Substitutions in a minibinder for a Streptomyces gardneri winged helix-turn-helix protein

The target was a winged helix-turn-helix domain-containing protein from Streptomyces gardneri.

Target sequence: VAPAVRVARTRRLVGRAPCTHRAPYPGGPGAPPGPLLFGDLSLDPAALEVRRGGKRVALAPTELRLLLEFAAHPGIVLDRQTLLRNVWDYGWDGDTRVVDLCVQRLRKKIGAERVETVRGFGYKWKR

Starting binder sequence: SNESLLSFAEMFLDMFKEFEPENFEEEEEDELEDFLKLAEEFLDRAEKHKNLSKDVRELLEELKEYLPAFKKRFEKYRKKRRKKKKKQ

Predicted starting complex, target first:
């Protein structure tokens, strides 16, 4: 279902694709698995909904894609170039500082303890 | 690519809309300056990109209009905050 209230900008930024390898249950079109749980953080990619301690957290589309990328690689250091490519679908030589700013914004919303800076290498999702 | 340009333009617009220059904290000042520089550099490179789609052009035009206004508000508030600090 593609309701008329979705603006073109948000449609192109929907993050359903980052977790496409997780099998949905059979039954309905686009029916994904249940929410991903990380302590008090709940991530539902199908509903585009993030909750922290049961309270809904509003994320910009890019911030959600970044969170999904981290959640797909728990405990693995993702360098800035990898994040730039995977989150921004980036095919040119861009400024990786964009990654740093987006991580900062994500940290403010979901808790700084969730994403670790690995100095000189990148960022890591902490379980 | 037009897909990458859309992603960056949307990100910058979303970030500008979430930052309120009248309410930023001291540590956010440097972040906002970096953000503004990156947005300006993005605009310069994006305007040189070939075959911009209508969607990309619309977002870039929106960003081009929003960025100077935000920058003016940020500088005005930064001066006001620094005056307030001197009086304390």
């Amino acid at each position: 279902v593609a309701p008329a209230v979705r603006v073109a900008r948000t449609r192109r930024l929907v993050g359903r694709a980052p977790c496409t390898h997780r099998a949905p249950y059979p039954g309905g079109p686009g029916a994904p698995p249940g929410p991903l749980l990380f302590g008090d953080l709940s991530l539902d990619p199908a509903a585009l909904e993030v909750r922290r301690g049961g309270k809904r957290v509003a994320l910009a589309p890019t911030e959600l894609r970044l969170l999904l990328e981290f959640a797909a690689h728990p405990g693995i250091v993702l360098d800035r170039q990898t994040l730039l490519r995977n989150v921004w679908d980036y095919g040119w030589d861009g400024d990786t500082r964009v990654v740093d700013l987006c991580v900062q914004r994500l940290r403010k919303k979901i808790g700084a303890e969730r994403v670790e800076t690995v100095r000189g290498f990148g960022y890591k999702w902490k379980r | 690519s037009n897909e990458s340009l859309l992603s960056f333009a949307e990100m910058f617009l979303d970030m500008f809309k979430e930052f309120e220059p009248e309410n930023f904290e001291e540590e956010e000042e440097d972040e906002l300056e970096d953000f503004l520089k990156l947005a300006e550099e993005f605009l310069d490179r994006a305007e040189k990109h070939k075959n911009l789609s209508k969607d990309v052009r619309e977002l870039l035009e929106e960003l081009k209009e929003y960025l100077p206004a935000f920058k003016k508000r940020f500088e005005k508030y930064r001066k006001k905050r620094r005056k307030k600090k001197k009086k304390q």

All structures and effects on binding described here were computed, and none was tested by experiment.

Step 1 changed binder Leu5 to Asn in helix 1 and Phe42 to Trp in helix 2. Leu5 had grazed target Trp92, and Phe42 had rested against it. Predicted binding was essentially unchanged, and the parent sequence was retained. Asn5 made no lasting contact, while Trp42 still lay against Trp92, suggesting that either aromatic ring could serve.

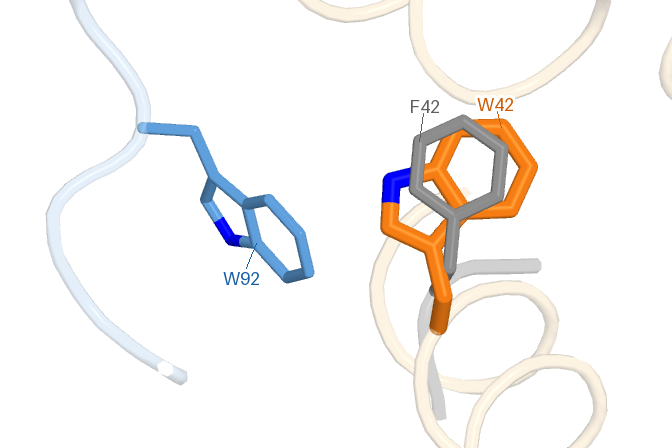
Phe42 to Trp beside target Trp92, with the old side chain gray, the new one orange and target residues blue. In every panel, a dashed line is a polar contact in that particular model; the text follows the consensus of the predictions, so the two can differ.

Step 2 changed the same Phe42 to Glu, along with Glu62 to Asp in helix 3, away from the interface. The pair was expected to reduce affinity and was dropped. No reliable complex was modeled; a carboxylate may have been a poor replacement for a ring against target Trp92.

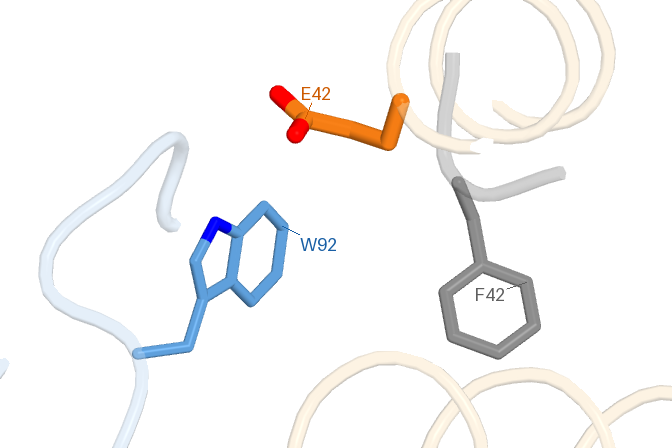
Phe42 to Glu near target Trp92.

Step 3 changed Ser4 to Ala and Ser7 to Arg in helix 1. Ser4 had hydrogen-bonded to the backbone of target Asp89, and Ser7 had touched target Trp88. The variant was predicted to bind much more tightly and became the parent sequence. Ala4 only brushed the target, but Arg7 lay along Arg65, Trp88 and Asp89 and hydrogen-bonded to the Val87 backbone. Its reach probably outweighed repulsion from Arg65, although the substitutions were not tested separately.

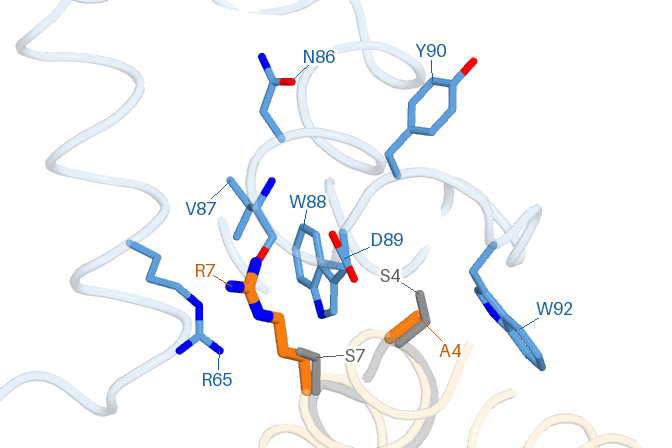
Ser7 to Arg and Ser4 to Ala, with target Arg65, Val87, Trp88 and Asp89.

Step 4 changed Glu31 to Tyr and Glu41 to Arg in helix 2. Glu31 had touched target Leu101 and formed a salt bridge with Lys108, while Glu41 sat near the like-charged target Asp95. The calculation disfavored the pair, and it was discarded. Tyr31 contacted Leu101 and Gln104, and Arg41 paired with Asp95, but these gains may not have offset the lost bridge to Lys108.

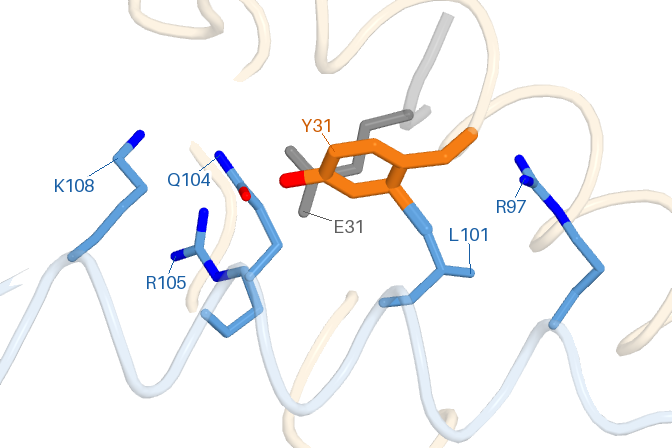
Glu31 to Tyr, with target Leu101, Gln104 and Lys108.

Step 5 changed Ala4 to Ile and Glu18 to Gln in helix 1. Ala4 had lightly touched target Trp88, Asp89 and Trp92; Glu18 had formed salt bridges with target Arg105 and Lys109, near Glu63. By the model, the variant was far less likely to bind, and the parent sequence stood. Its placement was uncertain, so lost charge pairing and crowding at position 4 both remained possible causes.

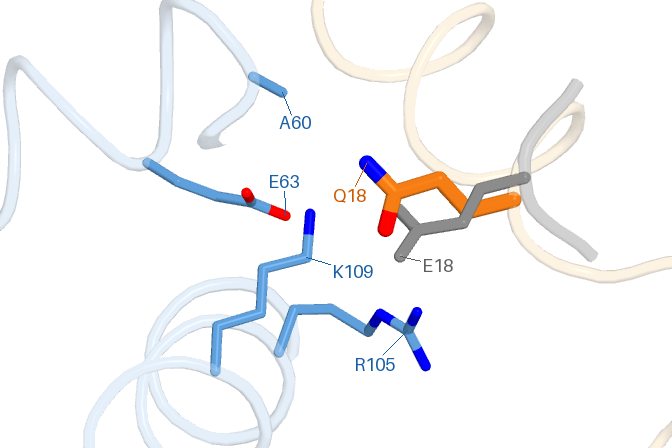
Glu18 to Gln, overlaid on the parent pose, with target Glu63, Arg105 and Lys109.

Step 6 changed Glu3 to Arg in helix 1 and Phe19 to Ile in the following loop. These residues had touched target Asp89 and Arg105, respectively. The substitutions were predicted to boost binding and were carried forward. Ile19 kept the Arg105 contact, and Arg3 added a salt bridge with Asp89. Replacing an acid beside another acid with a base was the likelier source of the gain.

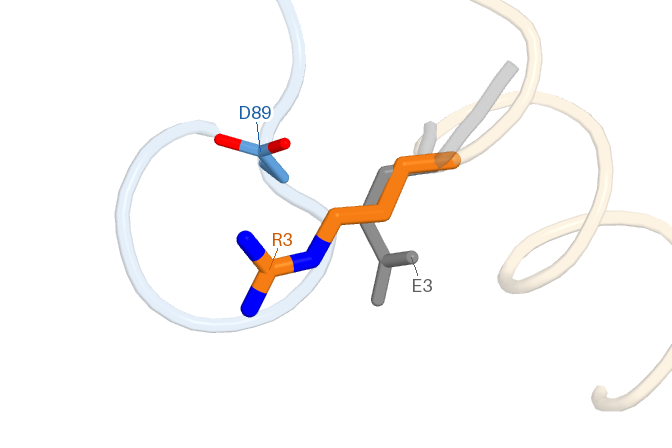
Glu3 to Arg beside target Asp89.

Step 7 changed Arg7 to Tyr and Glu18 to Asn. Arg7 had contacted target Arg65, Trp88 and the Val87 backbone, and Glu18 had bridged to Arg105 and Lys109. The pair was expected to reduce affinity sharply and was rejected. Tyr7 lay against Arg65, Trp88 and Asp89 without the backbone hydrogen bond, and Asn18 lost touch with the target. Both losses plausibly contributed.

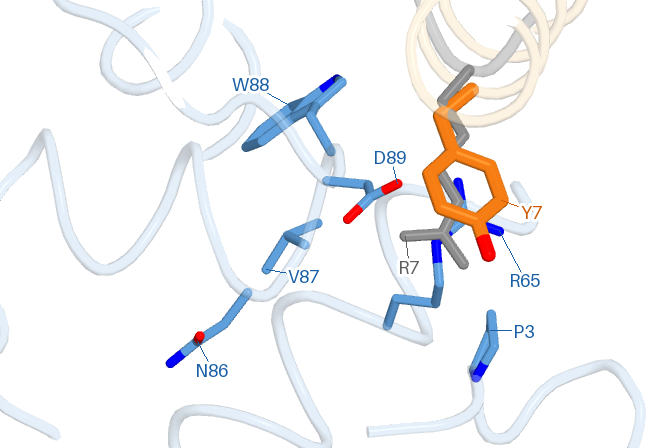
Arg7 to Tyr, with target Arg65, Val87, Trp88 and Asp89.

Step 8 changed Arg3 to Phe and Met11 to Ile in helix 1. Arg3 had paired with target Asp89, and Met11 had nestled against target Thr62, Trp88 and Val98. The calculation strongly disfavored this variant, which was set aside. The model could not place it reliably. Phe cannot form a salt bridge, and the shorter, branched Ile may have filled the site poorly.

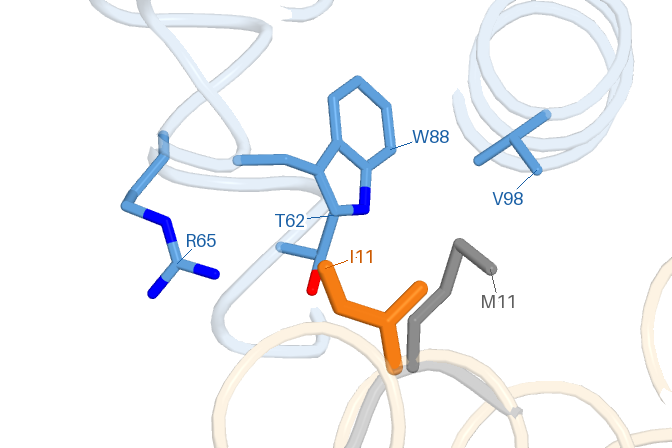
Met11 to Ile, overlaid on the parent pose, with target Thr62, Trp88 and Val98.

Step 9 changed Phe8 to Thr and Met15 to Glu in helix 1. Phe8 had contacted target Leu84, Trp88 and Val98, and Met15 had touched Leu101. This variant was more likely to bind, by the model, and replaced the parent sequence. Thr8 hydrogen-bonded to target Tyr90, and Glu15 formed a salt bridge with Arg105 despite the nearby Glu63. Binder Arg45 also paired with target Asp95. Together, these polar contacts apparently outweighed the lost hydrophobic packing.

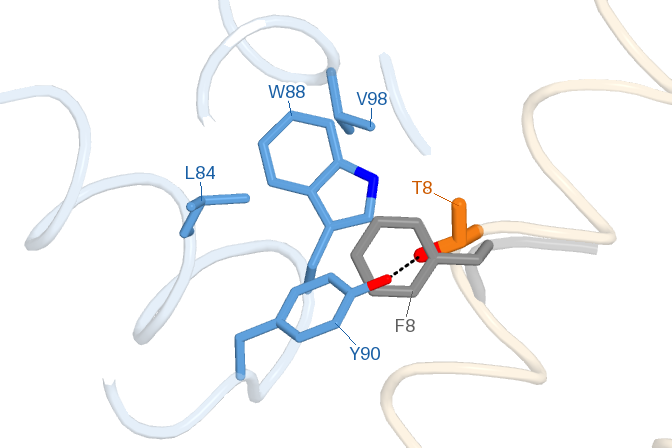
Phe8 to Thr, with target Leu84, Trp88, Tyr90 and Val98.

Step 10 combined Arg7 to Tyr with Leu67 to Arg in helix 3. Arg7 had retained its contacts with target Arg65, Val87 and Trp88, whereas Leu67 had no regular target partner. The variant was predicted to bind more weakly and was not kept. Binder Arg67 stayed off the interface, and Glu10 gained a bridge to target Arg65. Tyr7 touched Arg65 and Trp88 but again lacked the Val87 hydrogen bond, a possible cause.

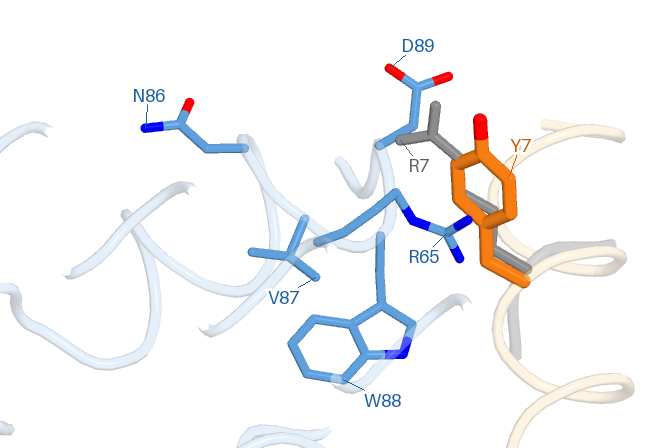
Arg7 to Tyr, with target Arg65, Val87 and Trp88.

Step 11 changed Met11 to Trp and, in helix 2, Glu28 to Trp. Met11 had contacted target Thr62, Trp88 and Val98, and Glu28 had paired with Lys108. The substitutions were predicted to diminish binding greatly and were dropped. Trp11 reached target Leu101 and Cys102 and hydrogen-bonded to Glu63, but left Trp88. Trp28 touched Lys108 without a salt bridge. Binder Glu18 lost its bridge to Arg105, while Glu15 gained one to Lys109. Excess bulk or the missing charge may have been responsible.

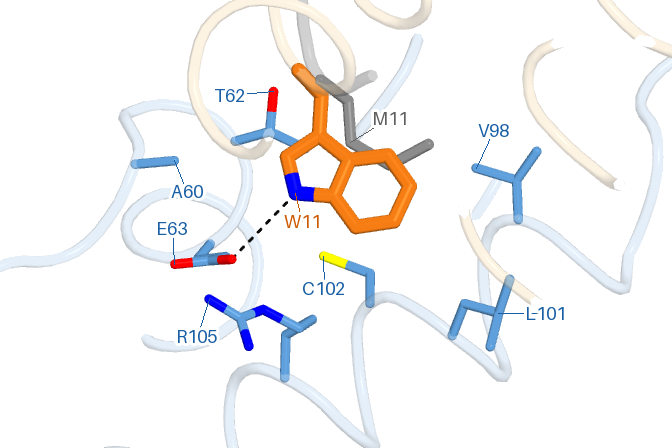
Met11 to Trp, with target Thr62, Glu63, Val98, Leu101 and Cys102.

Step 12 combined Arg7 to Tyr with Glu15 to Gln. Arg7 had hydrogen-bonded to target Val87 beside Arg65 and Trp88, and Glu15 had paired with Arg105 near Glu63. The variant was far less likely to bind, by the model, so the parent sequence remained. No dependable pose emerged, but neutralizing Glu15 may have compounded the loss of Arg7.

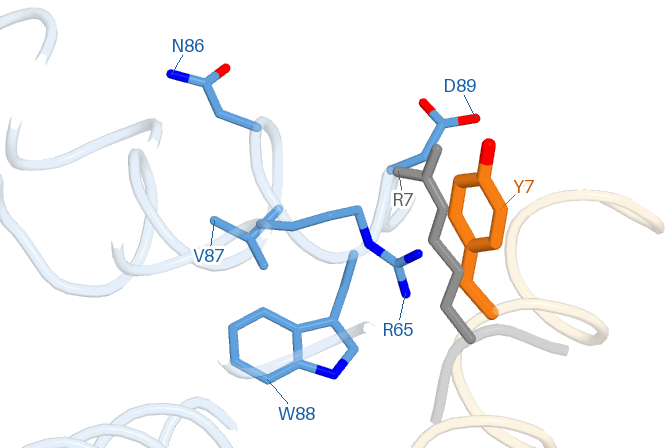
Arg7 to Tyr, with target Arg65, Asn86, Val87 and Trp88.

Step 13 changed Phe12 to Tyr in helix 1 and Glu31 to Asp. Phe12 had just grazed target Leu101, and Glu31 had bridged to Lys108. Both substitutions were conservative, yet the pair was strongly disfavored by the calculation and was discarded. With the pose unresolved, the cause was unclear. Asp may have been too short to reach Lys108, or the added hydroxyl poorly accommodated.

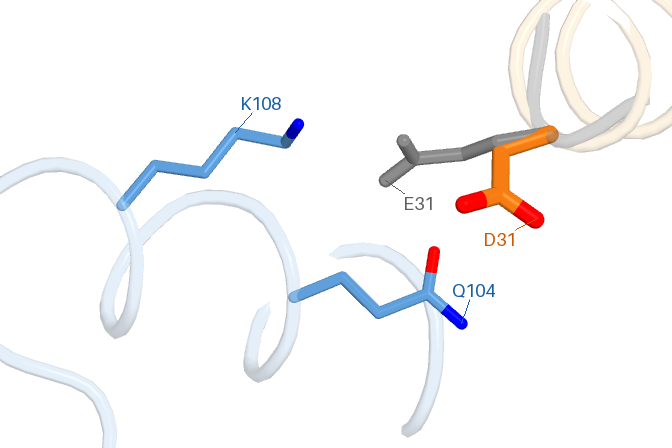
Glu31 to Asp, overlaid on the parent pose, with target Gln104 and Lys108.

Step 14 changed Ile19 to Leu in the loop and Leu38 to Phe in helix 2. Ile19 had leaned on target Arg105, and Leu38 on target Arg97 and Val98. The variant was predicted to bind much more weakly and was rejected. Leu19 lost its contact, while Phe38 kept both neighbors and added Asp95. Binder Met11 and Phe12 also gained packing, so the contacts did not readily explain so large a decline.

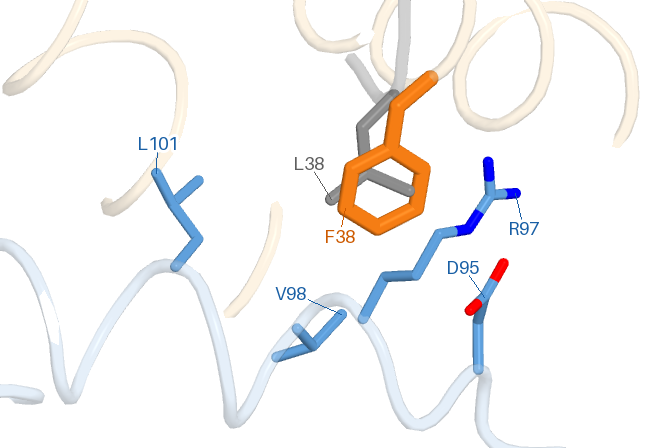
Leu38 to Phe, with target Asp95, Arg97, Val98 and Leu101.

Step 15 changed Glu31 to Tyr, Lys37 to Glu and Arg45 to Phe, all in helix 2. Glu31 had paired with target Lys108, Lys37 had no stable partner, and Arg45 had paired with target Asp95 near Arg97. The set was expected to reduce affinity substantially and was not adopted. The modeled complex was unreliable, possibly because salt bridges had been removed at both ends of the helix's binding face.

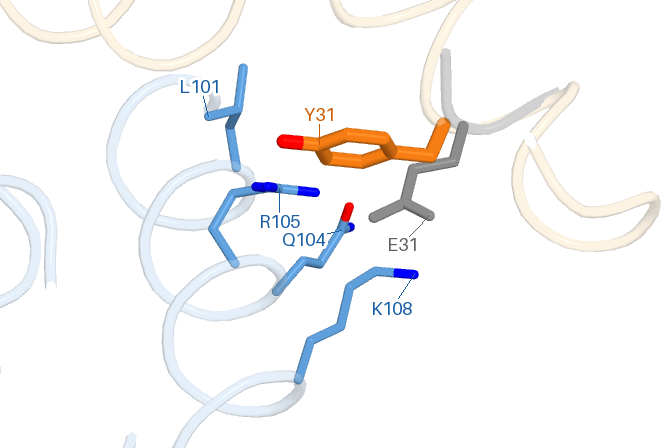
Glu31 to Tyr, overlaid on the parent pose, with target Leu101, Gln104 and Lys108.

Step 16 changed Leu6 to Tyr and Met11 to Phe in helix 1, and Glu33 to Leu in helix 2. Only Met11 had consistently touched the target, at Thr62, Trp88 and Val98. The substitutions were expected to enhance affinity and were kept. Phe11 preserved those contacts and added Leu101 and Cys102, and binder Glu10 paired with target Arg65. Tyr6 and Leu33 remained off the interface, making better filling at position 11 the likeliest explanation, though it was not isolated.

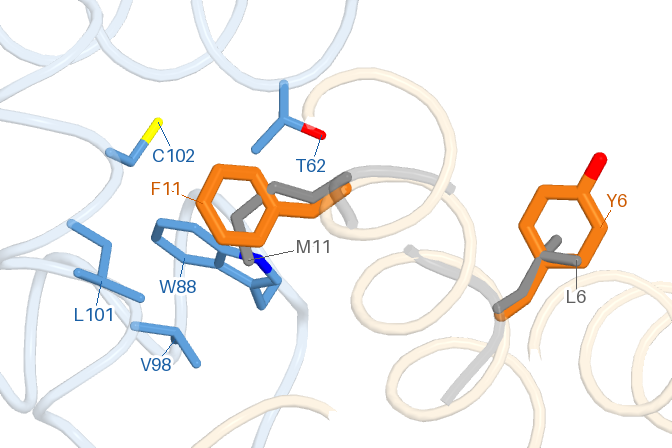
Met11 to Phe and Leu6 to Tyr, with target Thr62, Trp88, Val98, Leu101 and Cys102.

The best design combined the substitutions from steps 3, 6, 9 and 16. It was predicted to bind far more tightly than the starting binder, with a confidently modeled interface.

Final binder sequence: SNRALYRTAEFFLDEFKEIEPENFEEEEEDELLDFLKLAEEFLDRAEKHKNLSKDVRELLEELKEYLPAFKKRFEKYRKKRRKKKKKQ

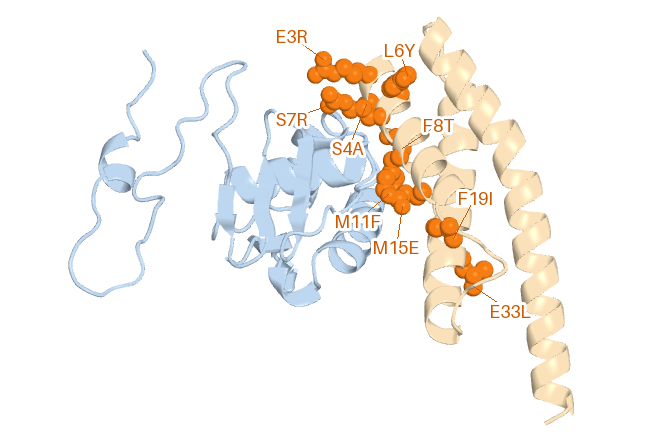
The final complex, with the target pale blue, the binder pale orange and side chains that differ from the start as orange spheres.

The predictions favored a hydrophobic center flanked by complementary charges, carried mainly by binder helices 1 and 2. At the center, Phe11 spanned target Thr62, Trp88, Val98, Leu101 and Cys102, supported by binder Phe12, Ile19, Phe35 and Leu38. Acidic side chains suited the target's basic edge: Glu15 and Glu18 faced Arg105, Glu18 also reached Lys109, and Glu28 and Glu31 faced Lys108. Binder Glu10 and Glu41 paired with target Arg65 and Arg97. Around target residues 88 to 90, the model favored Arg at binder positions 3 and 7, a small Ala at 4 and a hydrogen-bonding Thr at 8.

The calculations argued against removing the charge at binder positions 3, 15, 18, 28 or 31, shortening Glu31, and placing Tyr at 7, Ile or Trp at 11, Phe at 38 or Glu at 42. Because every step combined substitutions, these preferences for individual positions remained inferences.